Substitutions in a minibinder against a Planctomycetaceae zinc-finger protein

An arginine on a target helix stood out in this site, hydrogen-bonding to two strands of the starting 77-residue minibinder. The target was a transcription factor zinc-finger domain-containing protein from Planctomycetaceae, possibly a single domain of it.

Target sequence: MGSVEMTCGCGFRFLNSTDNRSYVAHWIADQDLDEFWGHIDNAIEKSGPSAREKEAACMNLRRLLLSARQTIWQCPECGQVRLNDPDDPAGNTHAFQPESDSPRNILKSRKLKSR

Starting binder: MKEKYTVLLKVIKGGRRLNKEIYVRETSAFEAALRAYQIAMLELGADEVTSAAAVVDGELTMVDPADLPYDPDYLKR

Co-folded model of the target and the binder:
């Protein structure tokens, strides 16, 4: 169907793009939160006033987020949870079996409040 | 030699501005952006890509979407 990032042992295919996917989430270690927020604060404070300058700041934030971000998947078919290993240069993941009767959609959207 | 790139795209889809990430293994920032462009247009249903950058090892390379030809057969072998 689409381009595949990896395949669950049960056969489900995780796609290689972000596109409102209910089976993948992105997370930041608590130890990285202060630095992460510092990057956001700095980007806002240092951004120039023009639309072009603000766009460059947004793209730079996206680049910086990649350095702090880790990934978690849950297979919607079998419920197996996978985490990336940030120290593995080969990009291997670690699999964890959910408890019996656990939901298979724990990574679905929480809907952010607009305020 | 192929490396794993994270391609950062800004797209228009259904009149909305959206941000996408696409992970591809390619030999250069340009080739990574080219493949990701086809994925965005063909698999994600984007109407337009307005900005593109490829990231590897923390290094960002901007790629002008005007240099990325649309090829509906690209993702076929």
């Amino acid at each position: 169907m689409g381009s595949v990032e990896m395949t669950c042992g049960c056969g489900f295919r995780f796609l290689n793009s972000t596109d409102n996917r209910s089976y993948v989430a992105h997370w930041i270690a608590d130890q990285d939160l202060d630095e992460f927020w510092g990057h956001i604060d700095n980007a806002i404070e240092k951004s120039g006033p023009s639309a072009r300058e603000k766009e460059a700041a947004c793209m730079n934030l996206r680049r910086l987020l990649l350095s702090a971000r880790q990934t978690i998947w849950q297979c919607p078919e079998c419920g197996q949870v996978r985490l990336n290993d940030p120290d593995d240069p080969a990009g291997n993941t670690h699999a964890f079996q959910p408890e019996s009767d656990s939901p298979r959609n724990i990574l679905k959207s929480r809907k952010l409040k607009s305020r | 030699m192929k490396e794993k790139y994270t391609v950062l795209l800004k797209v228009i889809k259904g009149g909305r501005r959206l941000n996408k990430e696409i992970y591809v293994r390619e030999t250069s920032a340009f080739e990574a952006a080219l493949r990701a462009y086809q994925i965005a247009m063909l698999e994600l249903g984007a109407d337009e890509v307005t900005s593109a950058a490829a990231v590897v090892d923390g290094e960002l390379t901007m790629v002008d979407p005007a240099d990325l030809p649309y090829d509906p057969d690209y993702l076929k072998r």

That arginine, target R62, lay near target M59 and L66, against which the binder's sheet rested. The binder's second strand paired backbone to backbone with target loop residues N16 and T18. All structures and outcomes here came from computational prediction, with no assay behind them. Each step made substitutions in the reference, the best binder so far, and was compared with it.

Step 1. L44->I improved the modelled interface and became the reference. On the binder's first helix, leucine had touched target S17 and D19, whereas isoleucine touched only D19. Binder K13 gained a salt bridge to target D19 and binder I39 met target S3, so the benefit may have come from neighbouring residues settling differently.

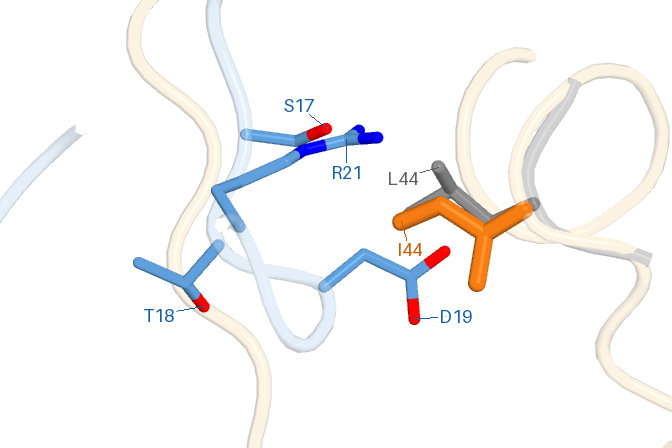
L44->I is shown with target S17, T18, D19 and R21, with the old side chain gray, the new one orange and target residues blue. Only one of the repeated predictions is pictured each time, with dashes for its possible hydrogen bonds; only those that persist from model to model count as bonds in the text.

Step 2. With V55->I, the modelled interface deteriorated, and valine stayed. This third-strand position kept its contact with target R63 but lost target L66, as did binder T6. The extra methyl group may have disturbed how the sheet sat on the target helix.

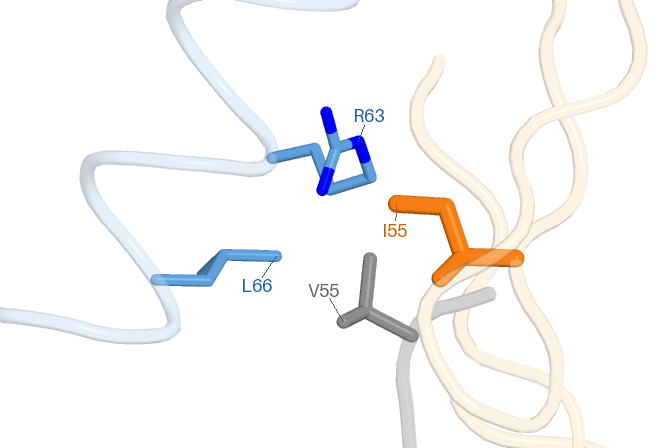
V55->I is shown beside target R63 and L66.

Step 3. K20->E made the modelled interface deteriorate and was dropped. The second-strand lysine had formed a salt bridge with target D19, but glutamate kept only the backbone hydrogen bond to target R62. Binder K13 also lost its bridge to target D19, suggesting that an added negative charge unsettled this acidic spot.

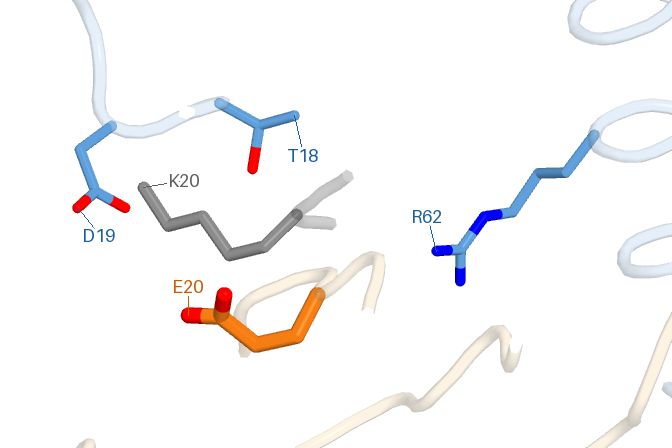
K20->E appears with target T18, D19 and R62.

Step 4. N19->E + R25->Y left the modelled interface about the same, and the reference stood. On the second strand, glutamate replaced asparagine's hydrogen bond and packing against target R62 with a salt bridge. Binder R25 had only grazed target A90, and tyrosine found no stable partner. Losses elsewhere, including binder L9's backbone bond to target R62, may have offset the new charge pair.

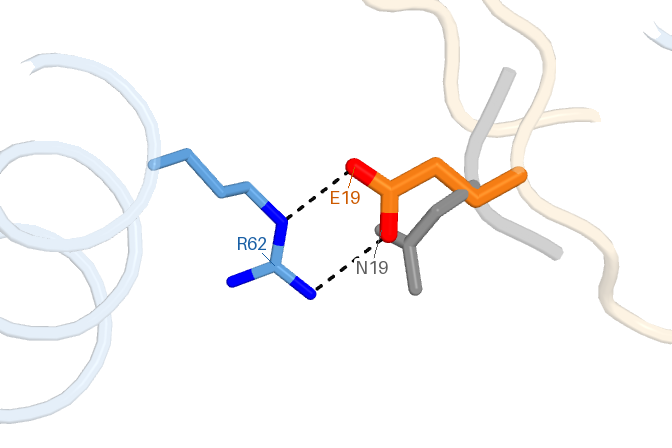
N19->E is drawn next to target R62.

Step 5. After I22->V, the modelled interface improved, and valine was carried forward. Both side chains lay against target S17 from the second strand, and the only new contact was binder K20 packing against target D19. A smaller hydrophobic residue perhaps let the strand fit the target loop more closely.

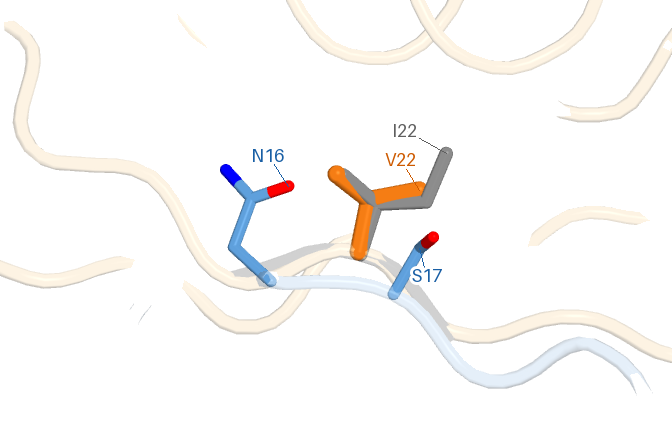
I22->V is shown with target N16 and S17.

Step 6. E21->K caused a large deterioration in the modelled interface and was rejected. The second-strand glutamate had paired its backbone with target T18 and formed a salt bridge with target R69. Lysine lost both, placed a positive charge near that arginine and bonded to target D19 instead. Binder Y23 now paired with target S17, suggesting that the strand had slipped along the loop.

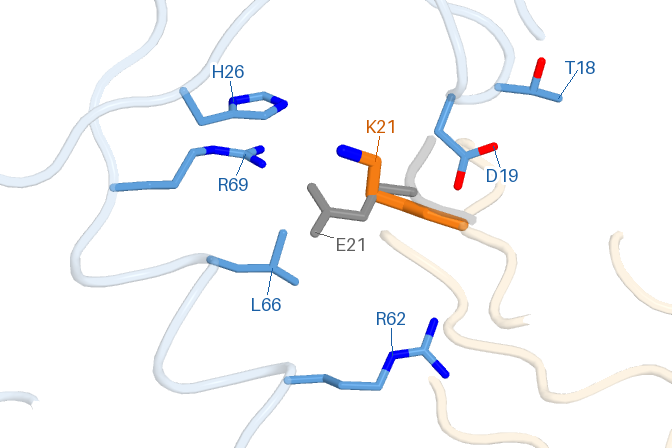
E21->K appears among target T18, D19, R62 and R69.

Step 7. K4->R made little difference to the modelled interface, so lysine remained. Either residue reached from the first strand to form a salt bridge with target E5, which apparently accepted both kinds of positive group.

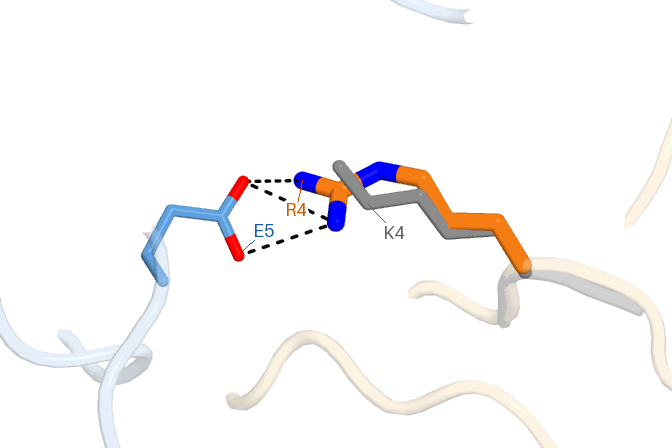
K4->R is shown beside target E5.

Step 8. The modelled interface deteriorated sharply with V22->Y + A53->M, and neither was kept. Valine had rested on target S17, and the third-strand alanine on target M59. The new binder could not be placed reliably, leaving no contacts to interpret. Crowding was plausible, since both side chains grew, but neither could be singled out.

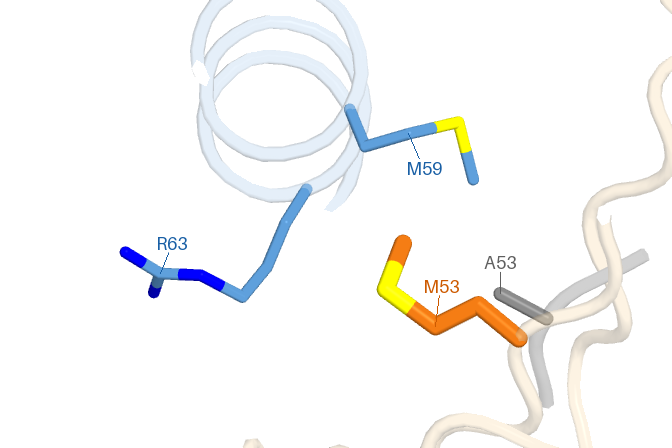
A53->M is drawn with target M59 and R63.

Step 9. E21->L + V22->T also brought a large deterioration in the modelled interface and was discarded. Leucine preserved the backbone pairing with target T18 and touched target L66, but could not form the salt bridge to target R69. Threonine lay against target N16 and S17. The missing charge, the added hydroxyl or both could have been responsible.

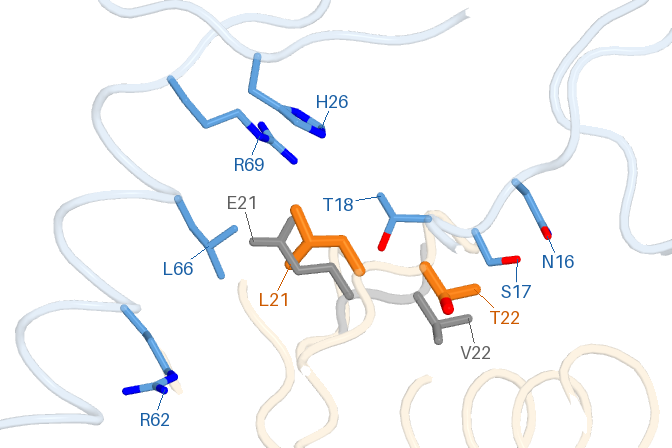
E21->L + V22->T appears with target N16, S17, T18, L66 and R69.

Step 10. Under V22->T + I44->Y, the modelled interface deteriorated greatly, leaving the reference in place. Threonine lost valine's contact with target S17, while tyrosine still touched target D19. The whole binder shifted, and its K4 and L8 parted from target E5 and M59, respectively. Either polarity in the strand or bulk on the helix might have displaced it.

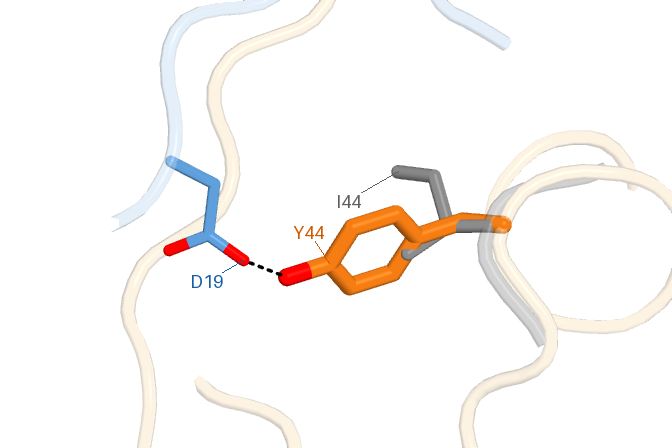
I44->Y is shown near target D19, with the old binder laid onto the new pose.

Step 11. I39->T left the modelled interface essentially unchanged and was not adopted. The first-helix isoleucine had leaned on target S3, whereas threonine only brushed target N16 and S17. That packing therefore seemed to contribute little.

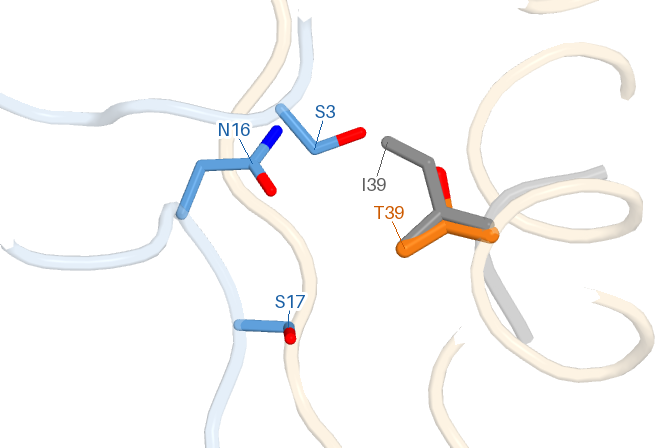
I39->T is drawn with target S3, N16 and S17.

Step 12. V24->Y made the modelled interface deteriorate severely, so valine stayed. This second-strand residue had scarcely reached target N16, and tyrosine made no lasting target contact. Yet binder V22 lost target S17, and binder E43 lost a hydrogen bond to target S3. The ring may have acted indirectly, by disturbing the binder's own packing.

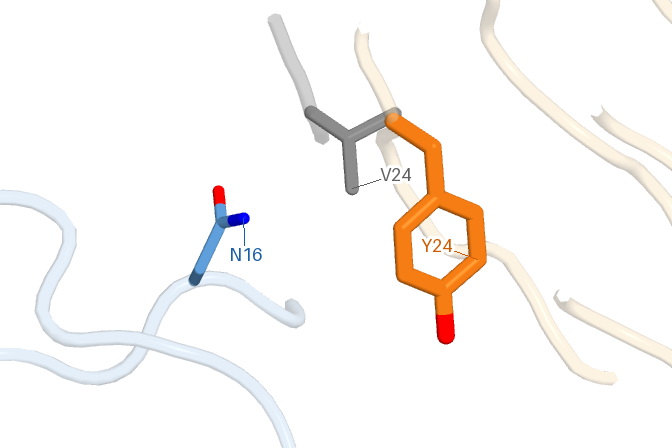
V24->Y appears beside target N16.

Step 13. The modelled interface held about level with L8->F + N19->S, and the reference was retained. On the first strand, phenylalanine kept leucine's contacts with target M59 and R62 and added target L66. Serine still hydrogen-bonded to target R62 but no longer packed against it, and the backbones of binder L9 and K20 released that arginine. Gains and losses possibly cancelled.

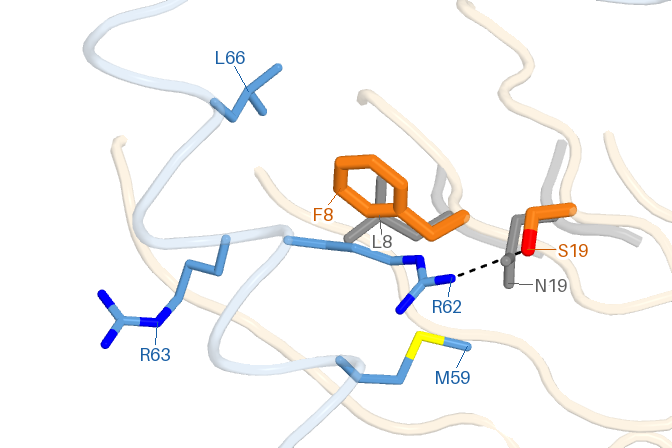
L8->F + N19->S is shown with target M59, R62, R63 and L66.

Step 14. K20->T led the modelled interface to deteriorate and was set aside. Threonine gained hydrogen bonds to target T18 but gave up lysine's packing and salt bridge with target D19. Together with step 3, this suggested that a long, positive side chain suited the position.

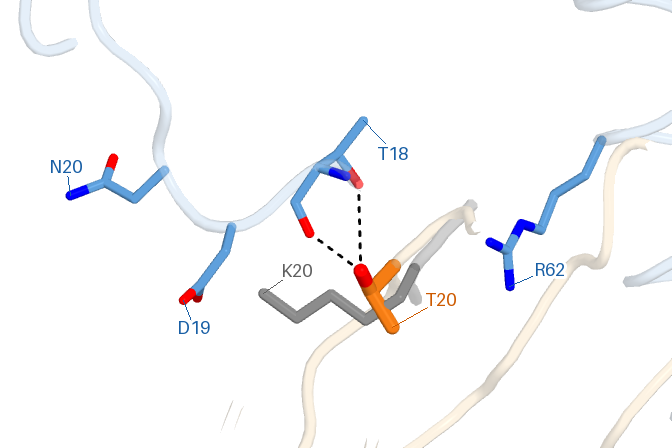
K20->T is drawn among target T18, D19, N20 and R62.

Step 15. With K10->D + E21->N, the modelled interface deteriorated steeply, and both were dropped. On the first strand, lysine had touched target E55 while sitting near the like charge of target R62, with which aspartate now formed a salt bridge. Asparagine lost the bridge to target R69 and bonded to target D19 and R62. Binder Y23 paired with target S17 as in step 6, hinting at similar slippage, although neither substitution was tested alone.

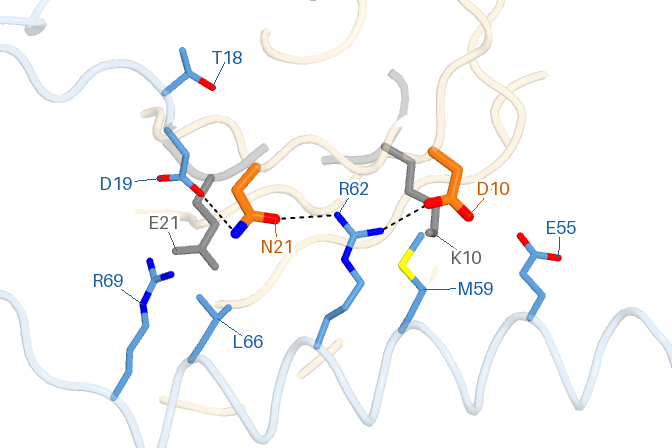
K10->D + E21->N appears with target T18, D19, E55, R62 and R69.

Step 16. S51->M had no clear effect on the modelled interface, and serine remained. This third-strand position exchanged a hydrogen bond to target E55 for packing against target E55 and M59, apparently an even trade.

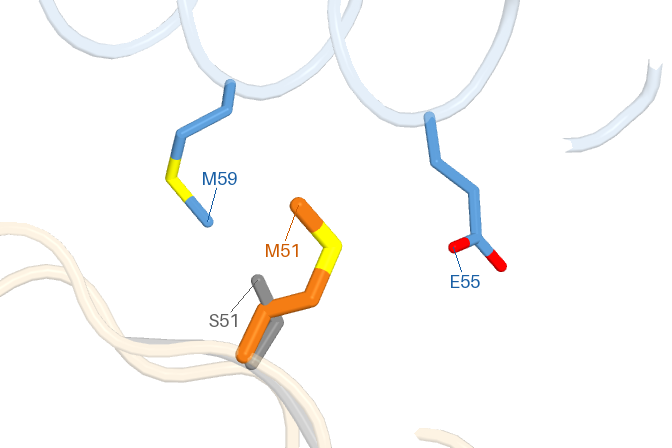
S51->M is shown beside target E55 and M59.

Step 17. V22->D produced a large deterioration in the modelled interface and was rejected. Contact with target S17 vanished and the binder shifted, much as in step 10. Burying a charge is costly, which probably made aspartate a poor fit where valine had packed.

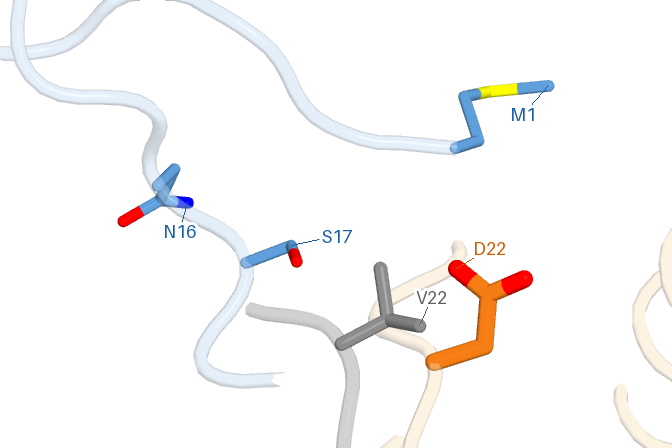
V22->D is drawn with target M1, N16 and S17.

Step 18. K20->R + M62->W improved the modelled interface, and both entered the reference. Arginine preserved lysine's packing and salt bridge with target D19 and its backbone bond to target R62. On the fourth strand, methionine had only skimmed target M59, whereas tryptophan covered target A56 and M59. Binder I44 also gained contact with target S17. Broader hydrophobic packing was a plausible explanation, but the credit belonged to the pair.

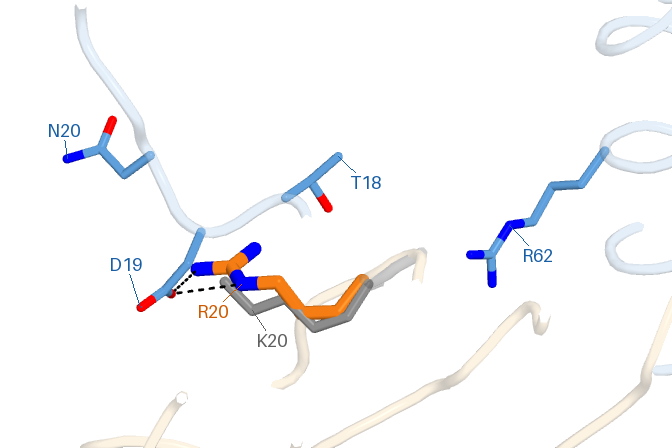
K20->R appears among target T18, D19, N20 and R62.

Step 19. After E21->T + L60->M, the modelled interface deteriorated heavily, and the reference stood. Methionine kept the fourth-strand leucine's contacts with target M59 and R63. Threonine lost the salt bridge to target R69, and its backbone pairing moved from target T18 to D19, while that of binder Y23 moved from target N16 to S17. This slip by one residue resembled step 6 and pointed toward the loss of glutamate, without excluding a role for methionine.

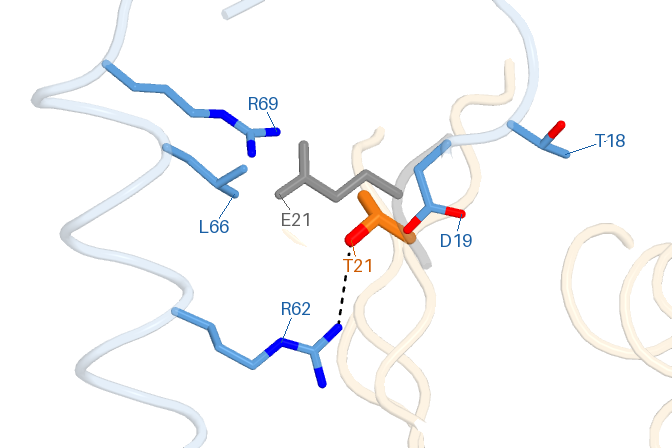
E21->T is shown with target T18, D19, R62, L66 and R69.

The best design was the reference from step 18, carrying K20->R + I22->V + L44->I + M62->W. Its modelled interface was greatly improved over the start and was predicted with confidence.

Final binder: MKEKYTVLLKVIKGGRRLNREVYVRETSAFEAALRAYQIAMLEIGADEVTSAAAVVDGELTWVDPADLPYDPDYLKR

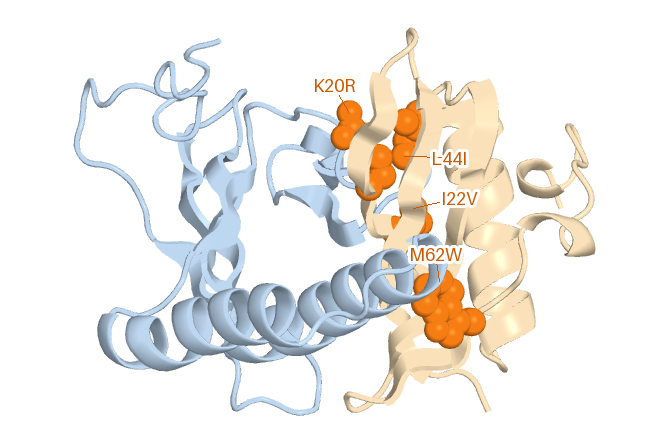
The final complex is shown with the target pale blue, the binder pale orange and the side chains that differ from the start as orange spheres.

The predictions favored a binder whose second strand paired with the target loop, joining binder E21 and Y23 to target T18 and N16. Along that strand, they preferred a long, positive residue at position 20 for target D19, glutamate at 21 for target R69, and a small hydrophobic valine at 22 against target S17. On the binder's helix, isoleucine fared better than leucine at 44.

Against the target helix, the favored design used hydrophobic side chains at binder positions 8, 53, 55, 60 and 62 to cover target A56, M59, R63 and L66, with tryptophan at 62 supported only alongside arginine at 20. Binder N19 and nearby backbone groups held target R62. The predictions argued against replacing binder E21, removing the positive charge at 20, putting an acid at 22, or enlarging 24 or 55. Threonine or tyrosine at 22 also looked risky, though they were tried only in pairs.